Mutating an antibody Fv against a DNA transformation protein from Polymorphobacter

The surface this antibody covered was mostly helical, a patch of leucines and alanines bordered by charged side chains, with strand and loop residues at its edges. It belongs to a DNA transformation protein from Polymorphobacter, and the sequence used may be just one domain. All structures were predicted, and every effect came from comparing modelled interfaces rather than from measurement.

Target sequence: MTRPAMTDWLEEALAPLGQIKVGAMFGGFGVSLDGLAFGLVADDLLYLKCDDATEARFVAEGLAPFAYEKAGVMVAQNRRGRYRRAPDAAMDDAEVLREWAGLALAAARRVKRPAGPRRGPRSSLSRPW

Starting Fv: VH: EVQLVQSGAEVKKPGESLKISCKGSGYTFTKYYIHWVRQAPGQRLEWMGSIFAGSGKPAYNQKFKDRFVFSLDTSVSTAYLQISSLKAEDTAVYYCARQRLLYLDYWGQGTTVTVSS VL: DIQMTQSPSSVSASVGDRVTITCSASQGIFGFLNWYQQKPGKAPKLLIYHSSNLQSGVPSRFSGSGSGTDFTLTISSLQPEDFATYYCQYVESDTGTFGGGTKLEIK

Computed backbone of the complex, before any changes:
């Protein structure tokens, strides 16, 4: 498995917030900070966790939801959590990345549950993740 | 040049209603949250809640879920705080502030509200 | 809900003194703690965002540090215009908890 090209950037830019881990999973990579999952990388694009409290901000910036193809139809999994694109500027500006990651971490914290097998976009193929 | 300008001071009696305005200028109003913050005389800052100017979706501190309503008129880049059934304890300065992602970078000048018999 | 505990509640100090104010969050907030200054009769003013970043126009005698749950604001050499009340805050889309404030007074 080849790590995403952005992994070094994520680790460097987010280091002031805590320890970043990028771990392989089906169809991409999960991103966590101090054990709190808040992002994913698919096709070299960063997606950030959002919830009812933060999603309107992503929508206002035109940031697309994470979706995958199932049986010829694009599906956005909402049972395991919602993810939306990080702004493109986050790949060039550490302050932008930290601010948007902060929103994702806040959304992730509101659940306050241990990570376990998930059937989100990744689990629509009947795999734990 | 970012500014938040609030409406003027209010003197009211218990049971009346009021509506405070907060007009934003110098930025794209609909891309930001506006927060409302209360400060009773001699007291600490108290967070009341927020509204996203792009959607009109409010979030309230549980303490302020009744009698307090946030609203917008995006055509004039203005947020509103409406308080109904005023009580003496509503006497305070009310501030609006703009949220940049995870901090409040610009504040209105405050609106002093006095509720007395 | 995230609670912010700020101390001390007041400080009596002289011009030229070093002053340190602390703020503790009831849960980890990573580094997203902000500091505001408020003078009597005025709106609060942002001093420091995200623990340690000085807002434009804030004198370099102000500094902040901390991450996780414990944060500090330091004024390295107190000036007459620094006598004010200081607040810490964590804010996001649906929360905006302030600390109780620290009133900094002339000794």
């Amino acid at each position: 498995m080849t790590r995403p090209a952005m992994t070094d950037w994520l680790e460097e830019a987010l280091a002031p917030l805590g320890q970043i881990k990028v771990g392989a999973m089906f169809g991409g990579f999960g991103v966590s900070l101090d054990g709190l999952a808040f992002g994913l990388v698919a096709d070299d694009l960063l997606y950030l966790k959002c919830d009812d409290a933060t999603e309107a901000r992503f929508v206002a910036e035109g940031l697309a939801p994470f979706a995958y193809e199932k049986a010829g139809v694009m599906v956005a999994q909402n049972r395991r959590g919602r993810y939306r694109r990080a702004p493109d500027a986050a790949m060039d500006d550490a302050e932008v990345l930290r601010e948007w990651a902060g929103l994702a971490l806040a959304a992730a914290r509101r659940v306050k549950r241990p990570a376990g097998p998930r059937r989100g976009p990744r689990s629509s193929l009947s795999r734990p993740w | 040049e970012v500014q938040l300008v609030q409406s003027g001071a209010e003197v009211k009696k218990p049971g009346e209603s009021l509506k405070i305005s907060c007009k934003g200028s110098g930025y794209t109003f609909t891309k930001y949250y506006i927060h409302w913050v209360r400060q009773a005389p001699g007291q600490r800052l108290e967070w009341m809640g927020s509204i996203f100017a792009g959607s009109g979706k409010p979030a309230y501190n549980q303490k302020f879920k009744d009698r307090f309503v946030f609203s917008l008129d995006t055509s004039v880049s203005t947020a509103y705080l409406q308080i109904s059934s005023l009580k003496a304890e509503d006497t305070a300065v009310y501030y609006c502030a703009r949220q940049r992602l995870l901090y409040l970078d610009y504040w209105g000048q405050g609106t002093t509200v006095t509720v007395s018999s | 809900d995230i609670q912010m505990t700020q101390s001390p509640s007041s400080v009596s100090a002289s011009v030229g003194d070093r002053v340190t104010i602390t703020c503790s969050a009831s849960q980890g907030i990573f580094g997203f703690l902000n500091w505001y200054q408020q003078k009597p009769g005025k709106a609060p003013k942002l001093l420091i965002y995200h623990s340690s970043n000085l807002q434009s126009g804030v004198p370099s005698r102000f500094s902040g540090s901390g991450s996780g749950t414990d944060f500090t604001l330091t004024i390295s050499s107190l000036q007459p215009e620094d006598f004010a009340t200081y607040y810490c805050q964590y804010v996001e889309s649906d929360t905006g908890t302030f600390g109780g404030g620290t009133k900094l007074e002339i000794k």

Numbering is sequential along each chain. Binder residues are marked heavy or light, and all others belong to the target. Each variant was made from, and compared with, the best design so far, called the incumbent.

The first variant was heavy p.Ser55Gly + light p.Phe30Ile. Heavy Ser55 had no stable contact, while light Phe30, in CDR-L1, lay against Leu33, Leu36 and Leu105. The result was a large predicted loss, and the Fv could not be placed reliably. Isoleucine may be too short to fill that leucine patch, though glycine could also have loosened CDR-H2.

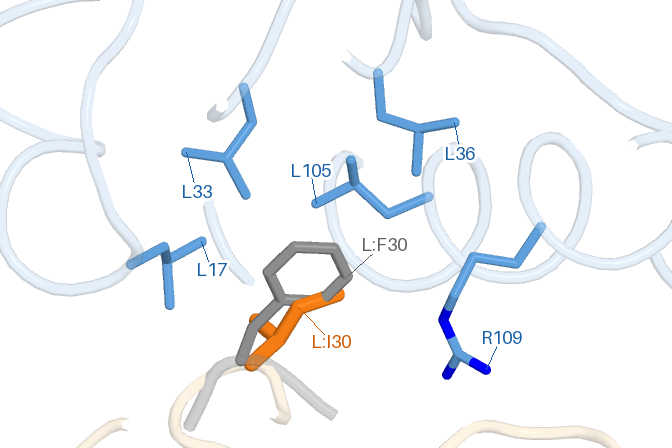
Light p.Phe30Ile near Leu33, Leu36 and Leu105, with the old side chain gray, the new one orange and target residues blue. Dashes in these pictures mark polar contacts in a single prediction; some don't hold up in repeat predictions, and the text doesn't count them.

Next came light p.Gln27Leu + light p.Phe32Pro, both in CDR-L1. Light Gln27 only grazed Arg109, and light Phe32 rested on Leu17 and Gly102. This brought a large predicted loss, with no dependable pose. Proline removes the ring and restricts the backbone, making it the likelier culprit, but the two mutations were not separated.

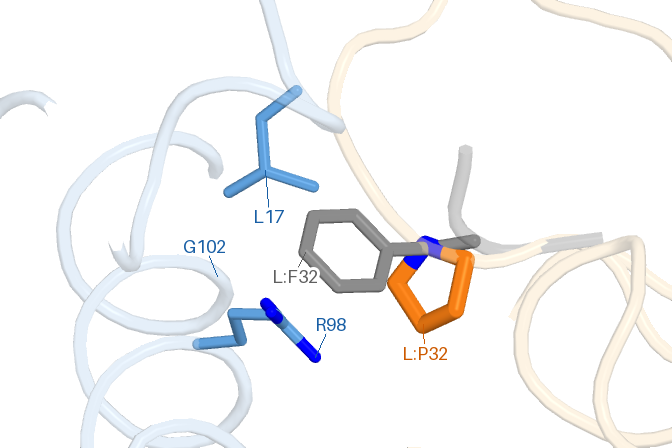
Light p.Phe32Pro near Leu17, Arg98 and Gly102, with the variant laid onto the earlier pose.

Light p.Tyr90Phe removed just the hydroxyl from a CDR-L3 residue that hydrogen-bonded to Arg109. The predicted loss was large, and the placement became uncertain. Since phenylalanine keeps the ring but cannot make that bond, the hydroxyl appears to have mattered.

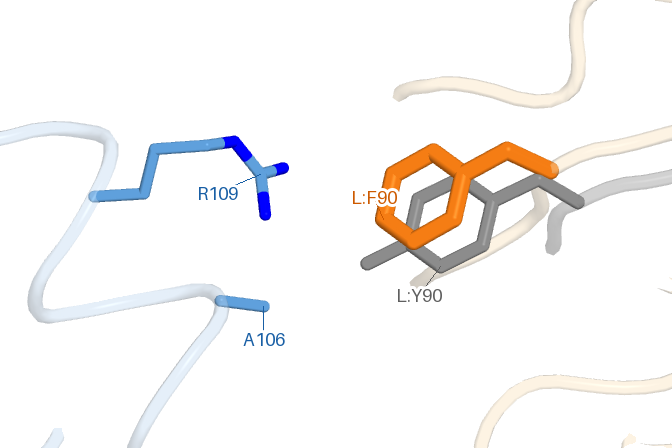
Light p.Tyr90Phe beside Ala106 and Arg109.

Heavy p.Phe52Leu + light p.Phe30Asp replaced a CDR-H2 ring lying on Ala56 and Arg57 along with the ring in the leucine patch. A large predicted loss followed, without a trustworthy complex. Burying aspartate among leucines should be costly, and leucine offers less flat surface than phenylalanine, so either could have contributed.

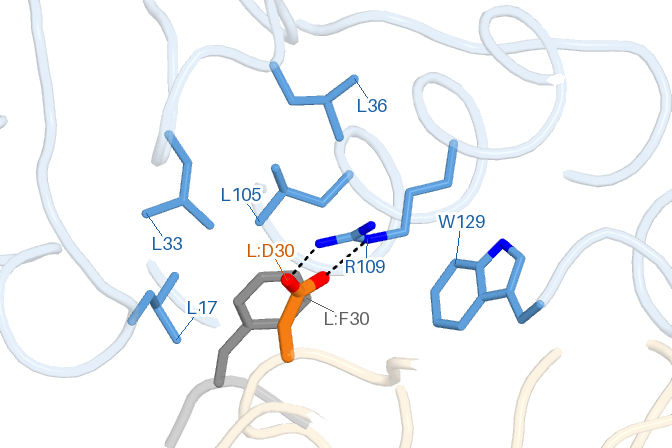
Light p.Phe30Asp with Leu17, Leu33, Leu36 and Leu105.

Heavy p.Phe52Tyr added a hydroxyl to the ring that covered Ala56 and Arg57. It produced a large predicted loss. There was no reliable pose to inspect, but the site may accommodate a polar ring tip poorly.

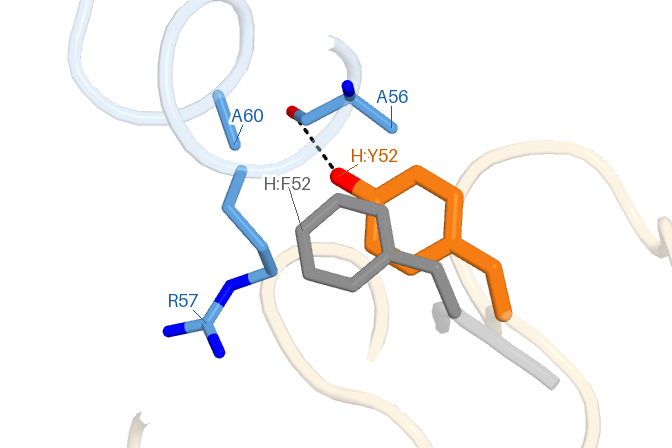
Heavy p.Phe52Tyr beside Ala56, Arg57 and Ala60.

In heavy p.Arg100Tyr + light p.Phe32Leu, the old residues were a CDR-H3 arginine salt-bridged to Glu99 and the ring over Leu17 and Gly102. The pair gave a large predicted loss and no settled binding mode. Tyrosine cannot replace the charge, and leucine may cover the flat surface at Gly102 less well. Their shares of the damage remained unknown.

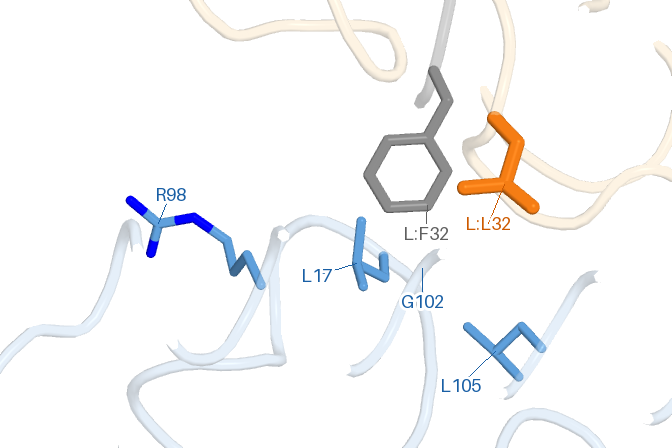
Light p.Phe32Leu among Leu17, Arg98, Gly102 and Leu105.

Heavy p.Ser55Gly + light p.Phe32Met combined the serine that lacked a stable contact with another replacement of the ring on Leu17 and Gly102. Here too the predicted loss was large and the pose unreliable. Every variant lacking light Phe32 had fared badly, suggesting a need for the ring, although each carried a second mutation.

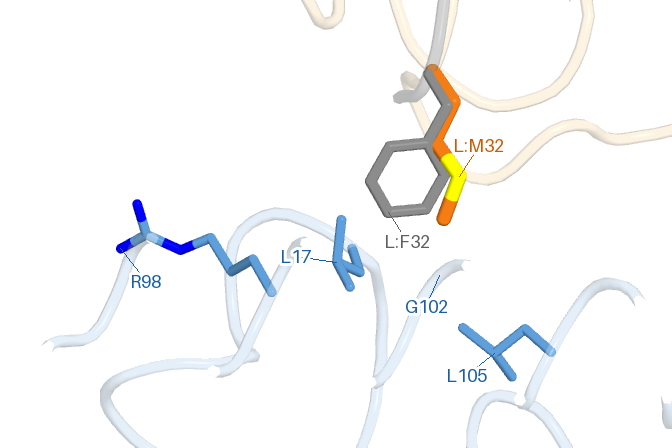
Light p.Phe32Met near Leu17, Arg98, Gly102 and Leu105, with the variant laid onto the earlier pose.

Light p.Tyr49Asn changed a framework residue that just brushed Glu95. It gave a predicted gain and became the incumbent. The asparagine lightly touched Glu95 and Glu99. A smaller polar group might suit this acidic rim, but such faint contacts do not really explain the result.

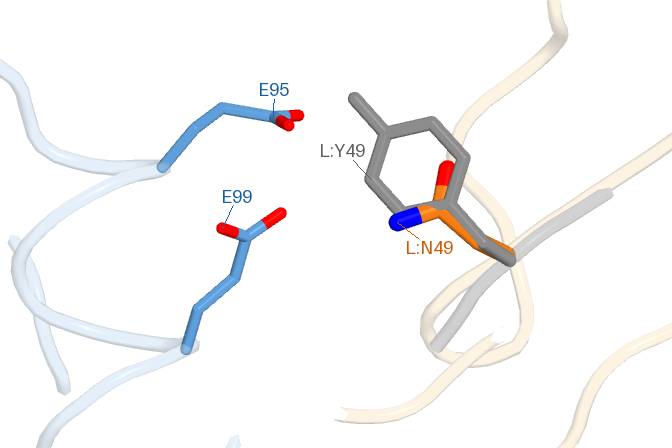
Light p.Tyr49Asn near Glu95 and Glu99, with the old binder laid onto the new pose.

Heavy p.Phe52Leu + light p.Tyr90Glu came next. In the new incumbent, heavy Phe52 lay across Ala56, Arg57 and Ala60, while light Tyr90 only skimmed Ala106, so its bond to Arg109 was not present in every model. The variant suffered a large predicted loss. The Fv adopted a different pose, in which neither new residue held a stable contact. Losing both rings may have undermined the original fit, and nearby Arg109 was evidently not enough to make the glutamate useful.

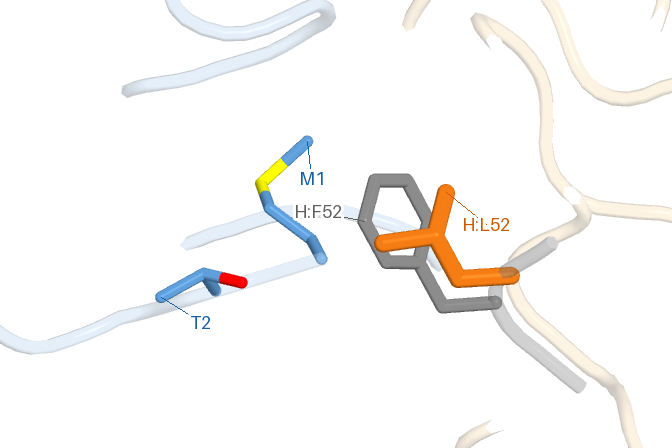
Heavy p.Phe52Leu with target Met1 and Thr2, with the old binder laid onto the new pose.

Light p.Thr95Arg altered a CDR-L3 position with no lasting target contact. The outcome was a predicted gain, and the arginine was carried forward alongside light Asn49. It made no lasting contact either, so the interface offered no direct explanation.

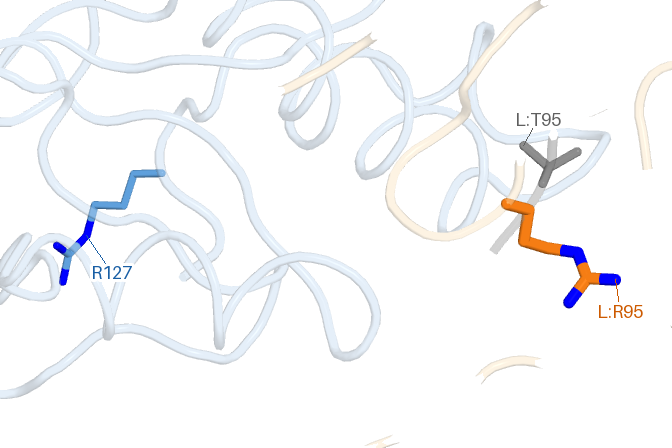
Light p.Thr95Arg with target Arg127.

Light p.Phe30Leu + light p.Tyr90Ala replaced residues that, in this incumbent, leaned on Leu33 and Leu105 and hydrogen-bonded to Arg109, respectively. The predicted loss was large, with no credible placement. Reduced hydrophobic coverage and removal of the tyrosine were both plausible causes.

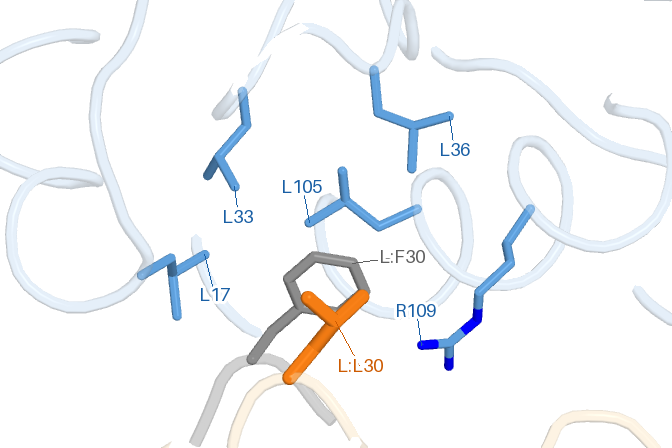
Light p.Phe30Leu near Leu33, Leu105 and Arg109, with the variant laid onto the earlier pose.

Light p.Gly31Ile put a side chain between the CDR-L1 phenylalanines, where glycine had made no consistent contact. The prediction was essentially unchanged, and the incumbent stayed. Isoleucine settled against Pro16 and Leu17, but heavy Tyr103 lost a hydrogen bond to Glu99. The two effects may have cancelled.

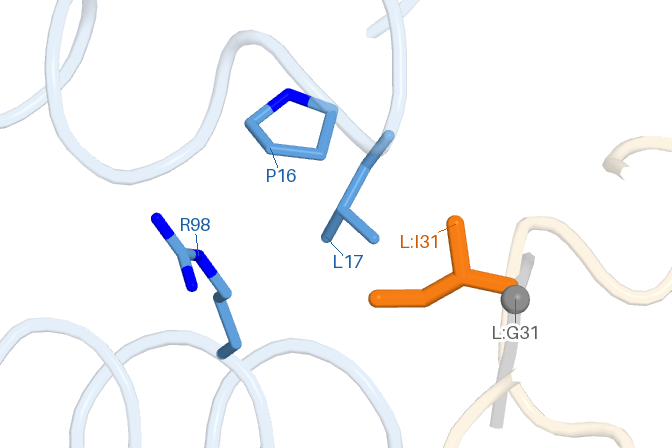
Light p.Gly31Ile beside Pro16, Leu17 and Arg98.

Heavy p.Phe52Tyr was then tried on this newer background, where the phenylalanine spanned Ala56, Arg57 and Ala60. It came out as a predicted loss, milder than before. Tyrosine retained only Ala56. Heavy Lys57 lost its hydrogen bond to the Asp52 backbone, and heavy Leu101 came away from Arg57. There were compensations: heavy Tyr33 met Arg57, light His50 met Arg98, light Ser93 met Ala53, and heavy Arg100 no longer crowded the like charge of Arg57. The hydroxyl seems to have shifted the fit unfavorably overall, consistent with the earlier result.

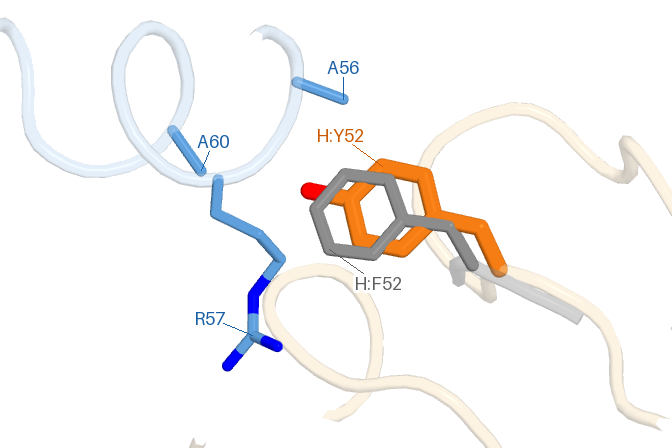
Heavy p.Phe52Tyr with Ala56, Arg57 and Ala60.

Light p.Phe30Leu on its own replaced the ring touching Leu33 and Leu105. It caused a large predicted loss. Leucine reached Leu105 but not Leu33, and the contacts of heavy Leu102 with Glu99 and light Phe32 with Arg98 also disappeared. Hydrophobicity alone was apparently insufficient. The patch seems to need the ring's reach, which also fits the isoleucine and aspartate variants.

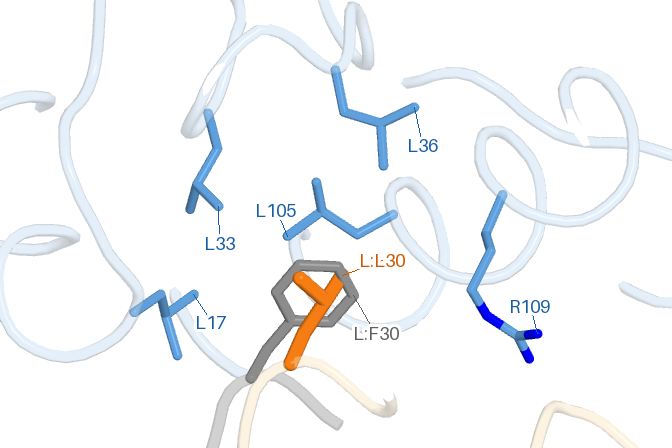
Light p.Phe30Leu among Leu17, Leu33, Leu36 and Leu105.

Heavy p.Leu102Met + light p.Ser93Pro changed both CDR3 loops. Heavy Leu102 had rested on Glu99, Gly102 and Leu103, and light Ser93 had hydrogen-bonded to Arg110. Together they yielded a predicted gain, and both were kept. Methionine held on to Gly102 and Leu103, while proline nestled against Ala53, Thr54 and Leu103. Light Asp94 gained a salt bridge to Arg110, heavy Lys31 reached Ala60, and heavy Tyr103 touched Glu99. Proline may have added nonpolar contact while steadying its loop, but the credit belongs to the pair.

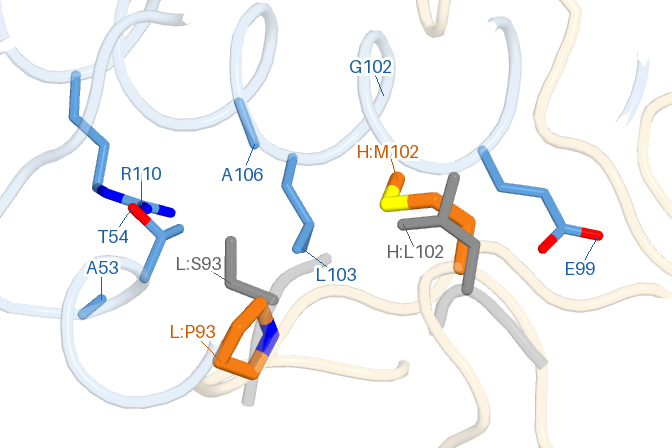
Light p.Ser93Pro + heavy p.Leu102Met near Ala53, Thr54, Gly102, Leu103 and Arg110.

Heavy p.Tyr33Phe + light p.Gly31Ile removed a CDR-H1 hydroxyl bonded to the Ala53 backbone and again replaced the glycine that had no consistent contact. A predicted gain made this variant the incumbent. Heavy Phe33 only grazed Ala53 and Arg57, while light Ile31 again lay on Pro16 and Leu17. Light His50 moved from Leu17 to Glu99 and light Asn53 gained a hydrogen bond to Glu95, whereas heavy Tyr103 left Glu99 and light Phe30 left Leu36. Since the isoleucine had been neutral alone, the gain could reflect heavy Phe33, the combination or the changed background.

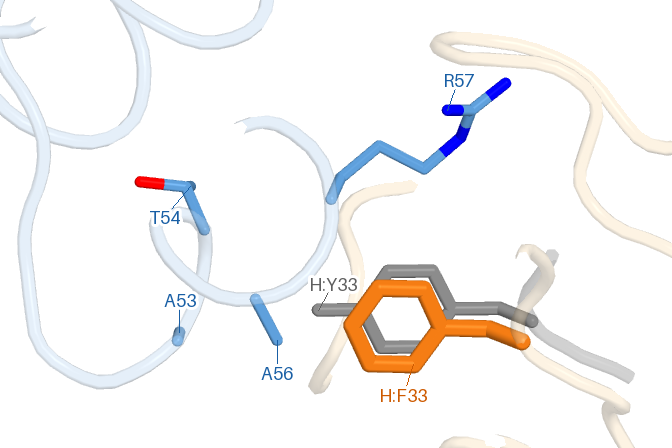
Heavy p.Tyr33Phe near Ala53, Thr54, Ala56 and Arg57.

That variant was the best overall, a large predicted gain over the start with a confidently modelled interface. It carried heavy p.Tyr33Phe + p.Leu102Met and light p.Gly31Ile + p.Tyr49Asn + p.Ser93Pro + p.Thr95Arg.

Final Fv: VH: EVQLVQSGAEVKKPGESLKISCKGSGYTFTKYFIHWVRQAPGQRLEWMGSIFAGSGKPAYNQKFKDRFVFSLDTSVSTAYLQISSLKAEDTAVYYCARQRLMYLDYWGQGTTVTVSS VL: DIQMTQSPSSVSASVGDRVTITCSASQGIFIFLNWYQQKPGKAPKLLINHSSNLQSGVPSRFSGSGSGTDFTLTISSLQPEDFATYYCQYVEPDRGTFGGGTKLEIK

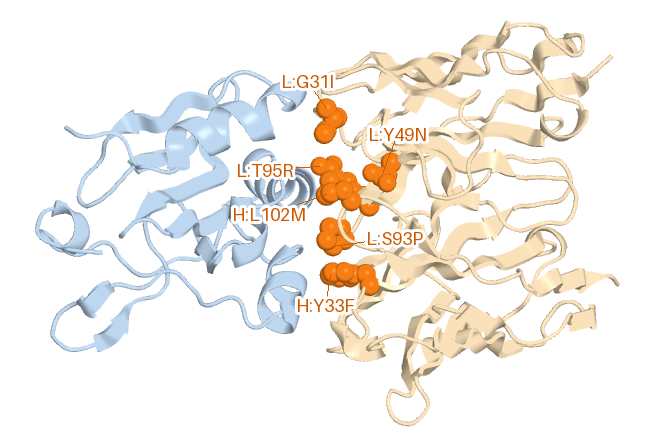
The final complex, with the target pale blue, the binder pale orange and side chains that differ from the start as orange spheres.

For this target, the predictions favored a hydrophobic center covered by rings. Light Phe30 against Leu17, Leu33 and Leu105 and heavy Phe52 at Ala56 were both supported by single mutations, while the case for light Phe32 over Leu17 and Gly102 rested on paired ones. Heavy Leu101 and Met102 supplied nonpolar side chains around Trp100 and Leu103. Light Pro93 and Ile31 extended that coverage toward Ala53 and Pro16, though both were adopted only in pairs.

Around the rim, the favored models had complementary polar groups: the light Tyr90 hydroxyl and light Gly28 backbone at Arg109, acidic light Glu92 and Asp94 at the Arg109 and Arg110 pair, and basic heavy Lys31 and Arg100 at Glu61 and Glu99. Most of these were never tested alone. Light Arg95 ended up close to Arg109 and Arg110, so its gain is no argument for more positive charge there. The predictions argued against shrinking light Phe30, adding a hydroxyl to heavy Phe52 or taking one from light Tyr90, and left more room for change at peripheral positions such as light 49 and 95.